Researcher: The target is a WG repeat-containing protein from Anaerotignum sp.: MGYQGIYRYYDKNGEISRETYELQSGFSEGLSAVLDKETGKYGYADEKGNMVISPTFDYAERFQDGYAVVKQIIPNENGIRTVKVGVIKNPLMR

The starting antibody Fv, numbered sequentially along each chain, is: VH: QVQLVQSGAEVKKPGSSVKVSCKASGGSSSSFILDISWVRQAPGQGLEWMGGILRTRGTINYAQKFQGRVTITADESTSTAYMELSSLRSEDTAVYYCARIRDSGVLPVWGQGTTVTVSS VL: DIQMTQSPSSVSTSVGDRVTITCRASQDIDILLAWYQQKPGKAPKLLIYDTDRLQSGVPSRFSGSGSGTDFTLTISTLQPEDFATYYCQQNVSDPLTFGGGTKVDIK

Structure prediction before any mutation:
């Protein structure tokens, strides 16, 4: 069950590019993780294909109980990278 | 997506230098074209990172083993990165790859490789 | 520098087999581990990044697991096109370092 046909072209006209983005897990609580294939970053898109959370995470889980676990790989100027783990609130449930 | 095309094979004498080019084309974002790492592979051996340039962050890093012999540069006007290795020795005989590097340190796209042979 | 130790160095196997390759880091690298496939005469190809994330276009028979220092690449049902050499790579710190490789050959 590929999600590659669900995303939309995203350009200055507001559409999400199918060649740029790949839906990952299917929708949970109205959002699906979306991979930006060029950067390797994840964001979240709604069921209409709108990007709701811009691709900024290096790891993104499904929303459960209004929250999702995310991770970011943070490079520093000394060539060392650290993993920051966070929890984000579903913006559609406010 | 982004493609990386490298310059052709070279035969070099010990003590000389080689400069390998890596031209980026395609893709939807030019900001990733000049984030390039260089990795080499001696015959029958594994992969060895030499260094990289992150134009998106304004940094250049070299593996200590190559510090002083390797110079990595980039020309944004031609979308081309370069790696120059000086004071060549026979053990520098290898295939030299350029690879696109994400800020996470992952190498999703590789050039076809450039064979450099160092012999008398 | 972070040393990456792969095992086994080679494996002889048959189409349809499950293949498991391990990679050990000399220090904690969290989840910052990638796997590459390389066929003779070709550049390496990214398979998995961040331990268990499949690169786009990579078949689901490939999977990764681990954290900290011990990591595994698994090919659930080997296909003819999977005969290749596999490398792990840590992306915690420069210099980026690779394992010594695991050659998967036909039995």
């Amino acid at each position: 069950m590929g999600y590659q046909g669900i995303y939309r072209y995203y350009d200055k006209n507001g559409e999400i590019s199918r060649e740029t983005y790949e839906l990952q897990s299917g929708f949970s609580e109205g959002l699906s993780a979306v991979l930006d294939k060029e950067t390797g970053k994840y964001g979240y898109a709604d069921e209409k294909g709108n990007m709701v959370i811009s691709p900024t995470f290096d790891y993104a889980e499904r929303f459960q109980d209004g929250y999702a676990v995310v991770k970011q790989i943070i490079p520093n100027e000394n060539g060392i990278r650290t993993v920051k783990v966070g929890v984000i609130k579903n913006p559609l449930m406010r | 997506q982004v493609q990386l095309v490298q310059s052709g094979a070279e035969v070099k004498k010990p003590g000389s230098s080689v400069k390998v080019s890596c031209k980026a084309s395609g893709g939807s974002s030019s900001s990733f074209i000049l984030d390039i790492s260089w990795v080499r592979q001696a015959p029958g051996q594994g992969l060895e990172w030499m260094g990289g340039i992150l134009r998106t962050r304004g940094t250049i890093n070299y593996a200590q083993k190559f510090q002083g012999r390797v110079t990595i540069t980039a020309d944004e006007s031609t979308s081309t990165a370069y790696m120059e290795l000086s004071s060549l020795r026979s053990e520098d005989t290898a295939v030299y790859y350029c690879a696109r590097i994400r800020d996470s340190g992952v190498l999703p796209v590789w050039g076809q490789g450039t064979t450099v042979t160092v012999s008398s | 520098d972070i040393q990456m130790t792969q095992s086994p160095s080679s494996v002889s196997t048959s189409v349809g087999d499950r293949v498991t390759i391990t990679c050990r880091a000399s220090q904690d690298i969290d989840i910052l581990l990638a796997w590459y496939q390389q066929k003779p005469g070709k550049a390496p190809k990214l398979l998995i990044y961040d331990t268990d994330r499949l690169q786009s276009g990579v078949p689901s028979r490939f999977s990764g697991s681990g954290s900290g220092t011990d990591f595994t690449l698994t090919i659930s049902t080997l296909q003819p096109e999977d005969f290749a050499t596999y490398y792990c790579q840590q992306n915690v710190s420069d210099p980026l370092t690779f394992g010594g490789g695991t050659k998967v050959d036909i039995k």

Modeller: All structures and outcomes here are computed predictions, untested by experiment.

Researcher: Does light D50N, in CDR-L2, favour binding or disfavour it?

Modeller: Favours it, in the prediction. Light Asp50 sits near the target's Asp58, putting two negative charges together. Asparagine is similar in size but neutral, and hydrogen bonds to the Asp58 backbone, so it probably trades repulsion for attraction. This design becomes the running best.

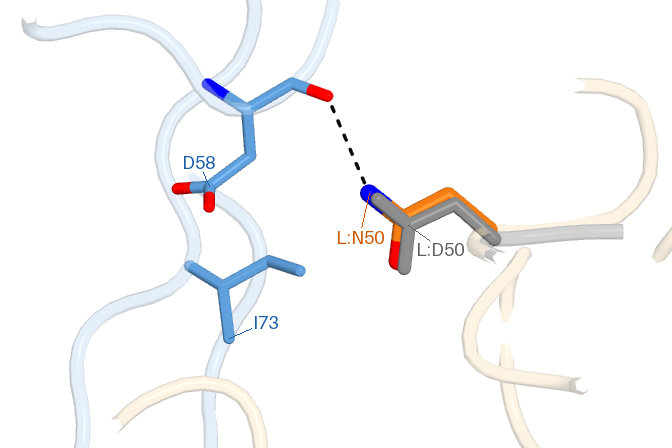
Light D50N near target Asp58 and Ile73, with the old side chain gray, the new one orange and target residues blue. Throughout, dashed lines are the polar contacts of just the one model drawn; the discussion ignores those that don't recur across predictions.

Researcher: True or false: heavy R102Y, in CDR-H3, strengthens binding.

Modeller: True, predicted binding improves. Heavy Arg102 hydrogen bonds to the backbone of target Lys37 and lies against Thr39. Tyrosine does both and also covers Gly40, so a flat ring may suit this loop better. Heavy Arg100 gains a bond to the target's Glu38 backbone, though light Arg53 and Ser56 lose some packing. The replacement is kept.

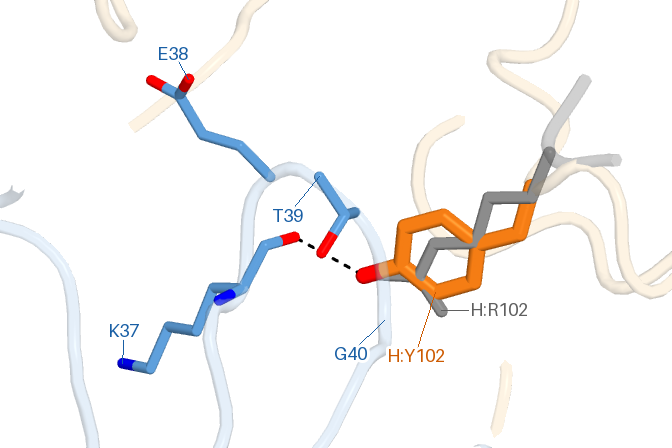
Heavy R102Y beside the target loop from Lys37 to Gly40.

Researcher: Is heavy S28R, in CDR-H1, an upgrade?

Modeller: No, more of a predicted sidegrade. Heavy Ser28 already hydrogen bonds to target Glu38. Arginine forms salt bridges with both Asp36 and Glu38, but the cost of ordering a long side chain and displacing water may cancel the gain. Serine stays.

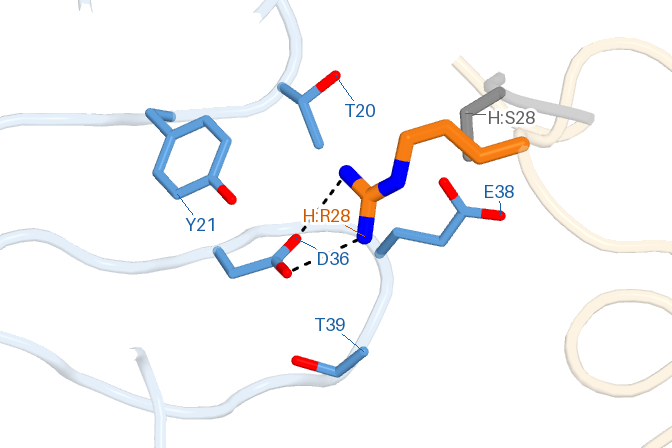
Heavy S28R with target Asp36, Glu38 and Thr39.

Researcher: Would you expect heavy F32L, also in CDR-H1, to help the binder engage the target?

Modeller: No, modelled engagement seems unaffected. Leucine rests against target Thr39 just as phenylalanine does, suggesting that this contact needs no aromatic ring. The running best is unchanged.

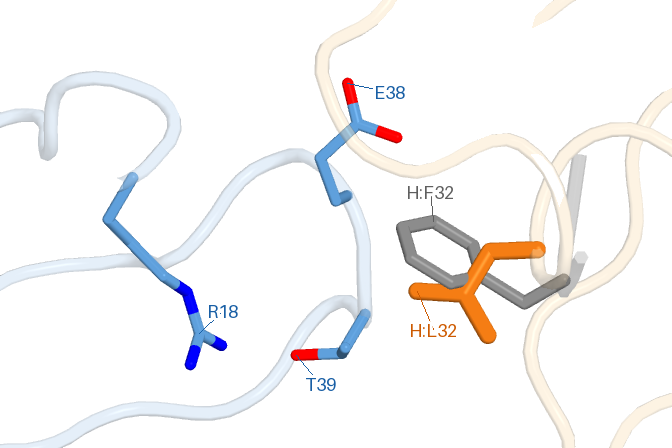
Heavy F32L near target Arg18, Glu38 and Thr39.

Researcher: Tell me whether light Y49K, in the framework, together with light V92R, in CDR-L3, affects binding.

Modeller: It seems to: predicted binding improves. Light Tyr49 hydrogen bonds to target Tyr42, whereas lysine lies along that ring and bonds to the Gly40 backbone. Light Arg92 keeps valine's backbone pairing with target Arg81 and adds a side-chain bond to that backbone. Light Asp52 also settles against target Tyr59, and light Arg53 reaches the Ala60 backbone. Long donors able to reach the target's main chain plausibly help, but neither replacement can be credited alone. Both join the running best.

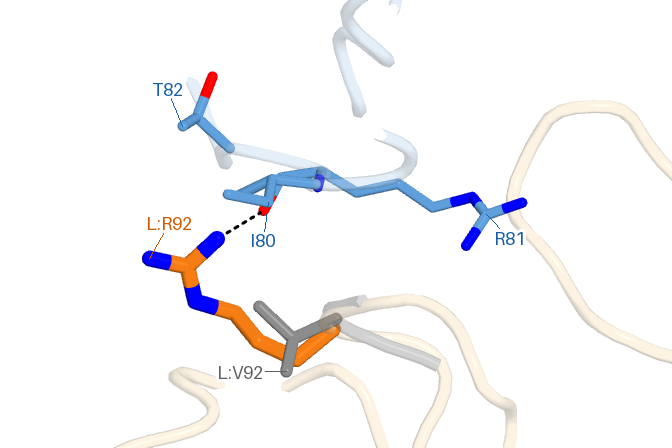
Light V92R beside target Ile80, Arg81 and Thr82.

Researcher: Does light R92K, at that same position, favour binding or disfavour it?

Modeller: Neither, the prediction suggests. Lysine makes the same hydrogen bonds to the target's Arg81 backbone, so either long, positive side chain appears to serve. Arginine stays.

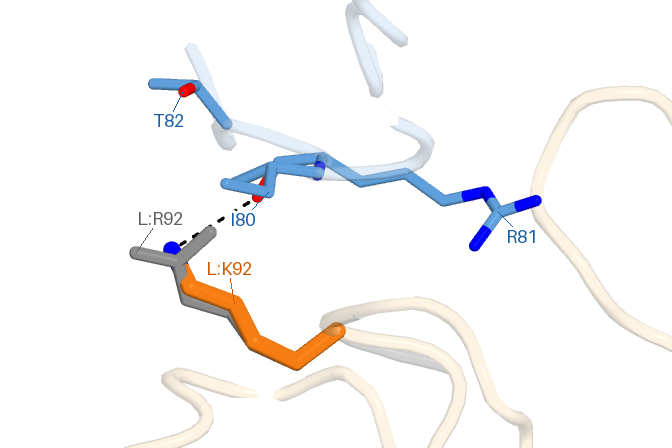
Light R92K beside target Ile80, Arg81 and Thr82.

Researcher: True or false: heavy S28R strengthens binding in the current running best.

Modeller: False; predicted binding is essentially unchanged. Serine's hydrogen bond to target Glu38 again gives way to salt bridges with Asp36 and Glu38, with no net benefit in this background either. Serine remains.

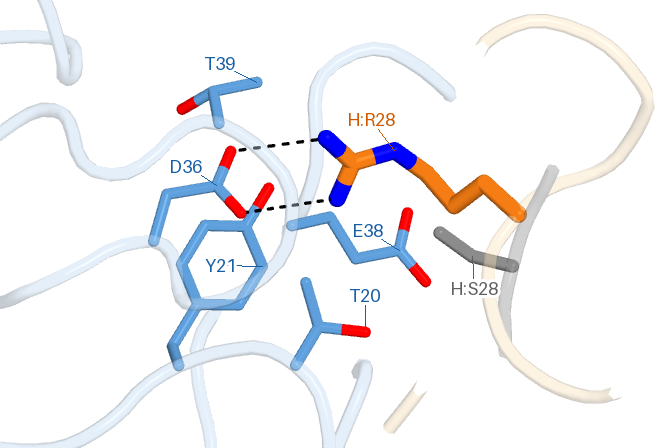
Heavy S28R near target Asp36 and Glu38, with the old binder laid onto the new pose.

Researcher: Is light D30F, in CDR-L1, an upgrade?

Modeller: No, a large predicted downgrade. Light Asp30 touches target Val83, which might seem to invite a hydrophobic partner. With phenylalanine, however, no reliable bound arrangement emerges, so there are no new contacts to interpret. The design is dropped.

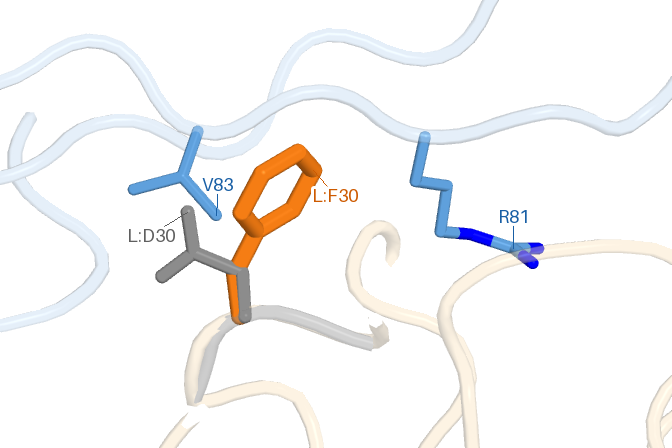
Light D30F near target Arg81 and Val83, with the variant laid onto the earlier design's pose.

Researcher: Would you expect the smaller light D30T to help engagement?

Modeller: No, it should hinder it severely, and the modelled placement is again uncertain. Bulk alone cannot explain both results. Aspartate's charge or its influence on loop shape may matter, but its contact with target Val83 does not tell us. Light Asp30 stays.

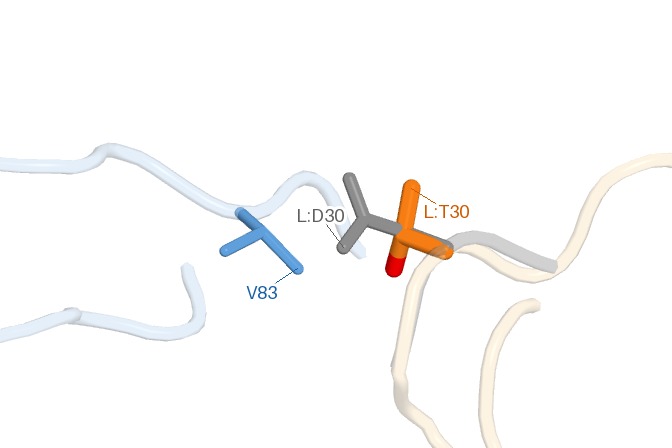
Light D30T near target Val83, with the variant laid onto the earlier design's pose.

Researcher: Tell me whether light L54V, in CDR-L2, affects binding.

Modeller: It doesn't appear to in the prediction. Leucine only grazes target Gln24, and the shorter valine makes no lasting contact, so there is probably little to lose. The running best stands.

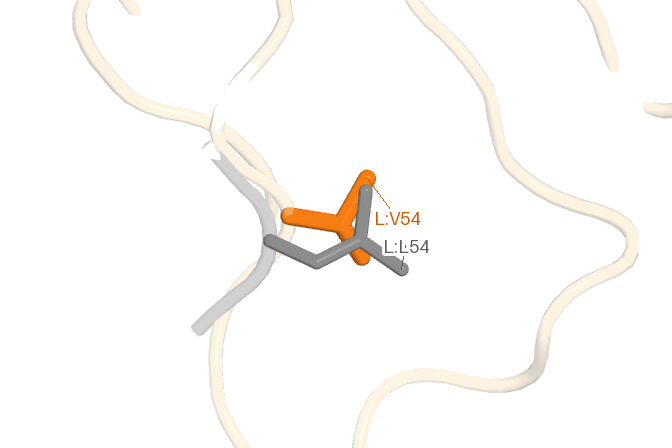
Light L54V, with no target residue close enough to be drawn.

Researcher: Does light R53I in CDR-L2, with light N91I in CDR-L3, favour binding or disfavour it?

Modeller: Disfavours it, as modelled. Light Ile53 still leans on target Tyr59, but cannot make arginine's hydrogen bonds to Tyr59 and the Ala60 backbone. Light Ile31 and Asp52 also lose their hold on Tyr59, although light Lys49 gains a bond to target Tyr42. Position 91 barely meets the target either way. The loosening around Tyr59 may contribute, but either replacement could be responsible, and neither is kept.

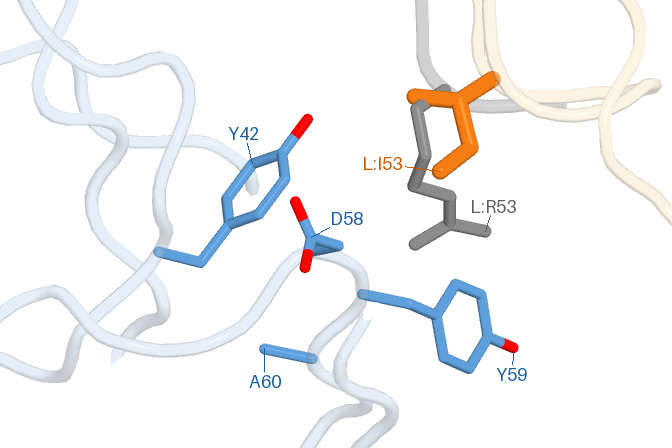
Light R53I among target Tyr42, Asp58, Tyr59 and Ala60.

Researcher: True or false: light R53S, with light S93R in CDR-L3, strengthens binding.

Modeller: False; computed binding hardly changes. Light Ser53 gives up arginine's bonds and only brushes target Tyr42 and Tyr59, while light Arg93 contacts target Ile80 as serine does. Unless Arg93 compensates, the Arg53 bonds look dispensable, so their loss alone may not explain the previous design. Neither replacement is carried forward.

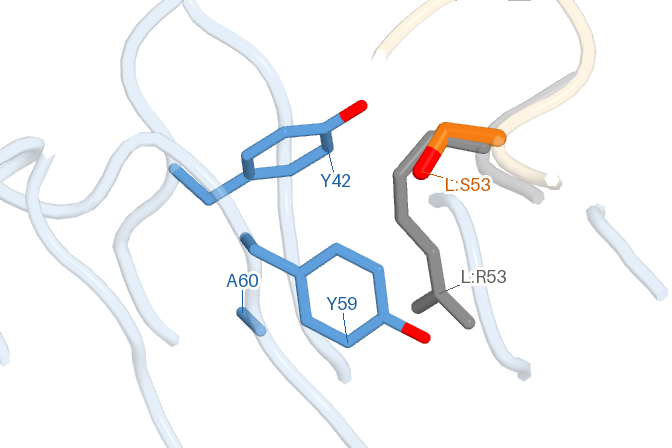
Light R53S near target Tyr42, Tyr59 and Ala60.

Researcher: Is heavy L54Y, in CDR-H2, an upgrade?

Modeller: No, a sidegrade by prediction. Leucine has no consistent target contact, while tyrosine reaches far enough to hydrogen bond to target Arg81. Several binder residues already hold Arg81, so another bond may add little. Leucine stays.

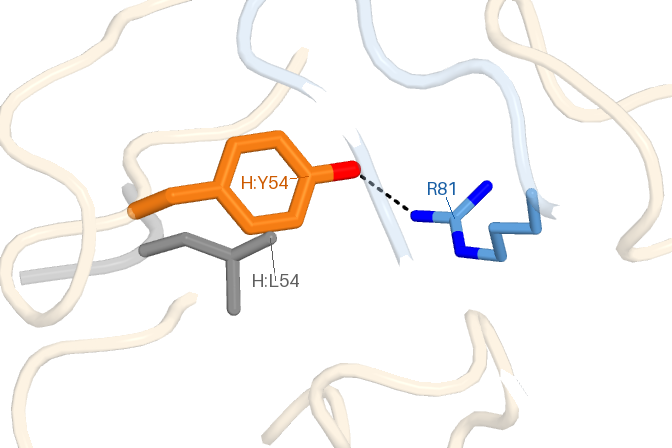
Heavy L54Y with target Arg81.

Researcher: Would you expect heavy G105Q in CDR-H3, with light S56N in CDR-L2, to help engagement?

Modeller: No, it should hinder it greatly. Heavy Gln105 presses against target Arg81, which glycine scarcely touches, but heavy Asp103 and Ser104 lose their backbone hydrogen bonds to that residue. Light Asn56 gives up serine's bond to target Glu22 and merely skims Tyr3 and Gln4. Glycine may permit a loop shape that glutamine disturbs, though the two effects cannot be separated. Both replacements are dropped.

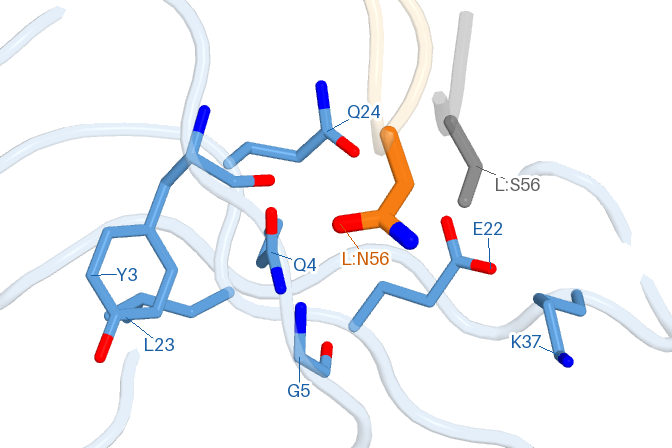
Light S56N near target Tyr3, Gln4 and Glu22.

Researcher: Tell me whether heavy S29R, in CDR-H1, affects binding.

Modeller: The prediction suggests it doesn't. Serine is only just in contact with target Glu38, and arginine forms no stable contact despite its opposite charge. The running best holds.

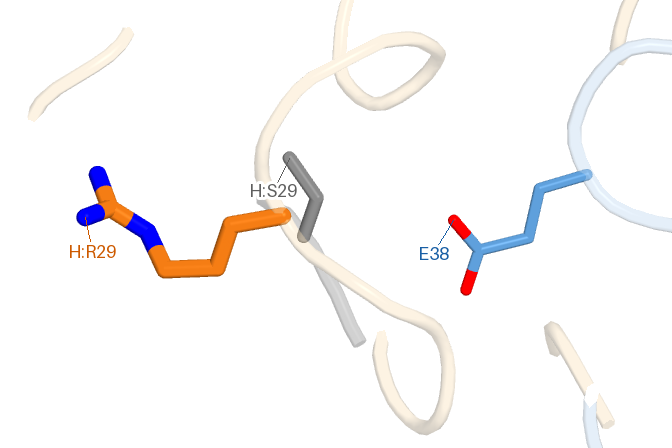
Heavy S29R near target Glu38.

Researcher: Does heavy L54I in CDR-H2, with light N91R in CDR-L3, favour binding or disfavour it?

Modeller: Strongly disfavours it, in the prediction. Heavy position 54 stays clear of the target. Light Asn91 lightly touches target Ile73 and Arg81; arginine gains a backbone hydrogen bond to Arg81, while light Arg53 loses its bond to target Tyr59. These contacts hardly explain so large a drop. Both designs that replace Asn91 fare worse, hinting at a structural role, but each carries a second change. The running best stands.

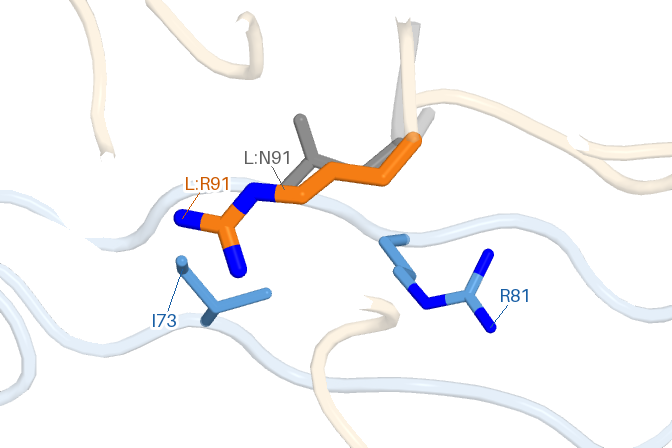
Light N91R with target Ile73 and Arg81.

Researcher: True or false: heavy Y102I with heavy G105D, both in CDR-H3, strengthens binding.

Modeller: False; predicted binding gets much weaker. Heavy Ile102 loses tyrosine's bond to the target's Lys37 backbone and its packing on Lys37, Thr39 and Gly40. Heavy Asp105, like glycine, hardly reaches target Arg81. Heavy Arg100 loses its bond to the target's Glu38 backbone, and heavy Asp103 its backbone bond to Arg81. CDR-H3 seems to loosen at both sites, through either replacement or both. Neither is kept.

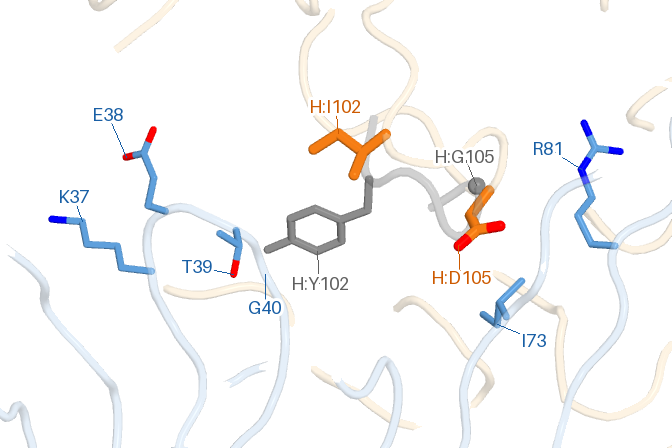
Heavy Y102I and G105D with target Lys37 to Gly40, Ile73 and Arg81.

Researcher: Which design is best overall?

Modeller: The one combining heavy R102Y with light Y49K, D50N and V92R. It has a confidently modelled interface and is predicted to bind far better than the start: VH: QVQLVQSGAEVKKPGSSVKVSCKASGGSSSSFILDISWVRQAPGQGLEWMGGILRTRGTINYAQKFQGRVTITADESTSTAYMELSSLRSEDTAVYYCARIYDSGVLPVWGQGTTVTVSS VL: DIQMTQSPSSVSTSVGDRVTITCRASQDIDILLAWYQQKPGKAPKLLIKNTDRLQSGVPSRFSGSGSGTDFTLTISTLQPEDFATYYCQQNRSDPLTFGGGTKVDIK

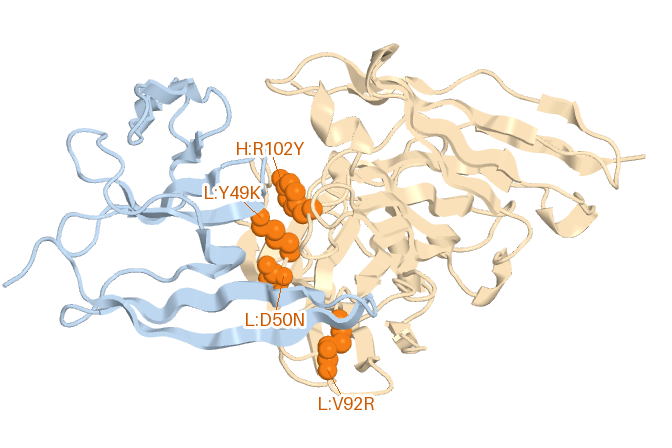
The final complex, with the target pale blue, the binder pale orange and side chains that differ from the start as orange spheres.

Researcher: What does this target want from a binder?

Modeller: The predictions favour hydrogen bonds to its backbone, supported by packing, in three areas. The target's Lys37 to Gly40 stretch suits tyrosine at heavy 102, with heavy Arg100 and light Lys49 as further donors. Target Asp58 suits a neutral amide at light 50 over an acid, while light Ile31, Asp52 and Arg53 surround Tyr59. The strand carrying target Arg81 is held by heavy Asp103 and Ser104, light Asp94, and arginine or lysine at light 92. Light Leu32 supplies hydrophobic packing across target Ile73, Arg81 and Val83.

The predictions argue against replacing light Asp30 with phenylalanine or threonine. On the less certain evidence of paired replacements, they also favour keeping heavy Gly105 and light Asn91 and Ser56. Extra salt bridges from heavy 28, or another hydrogen bond from heavy 54, bring no predicted gain.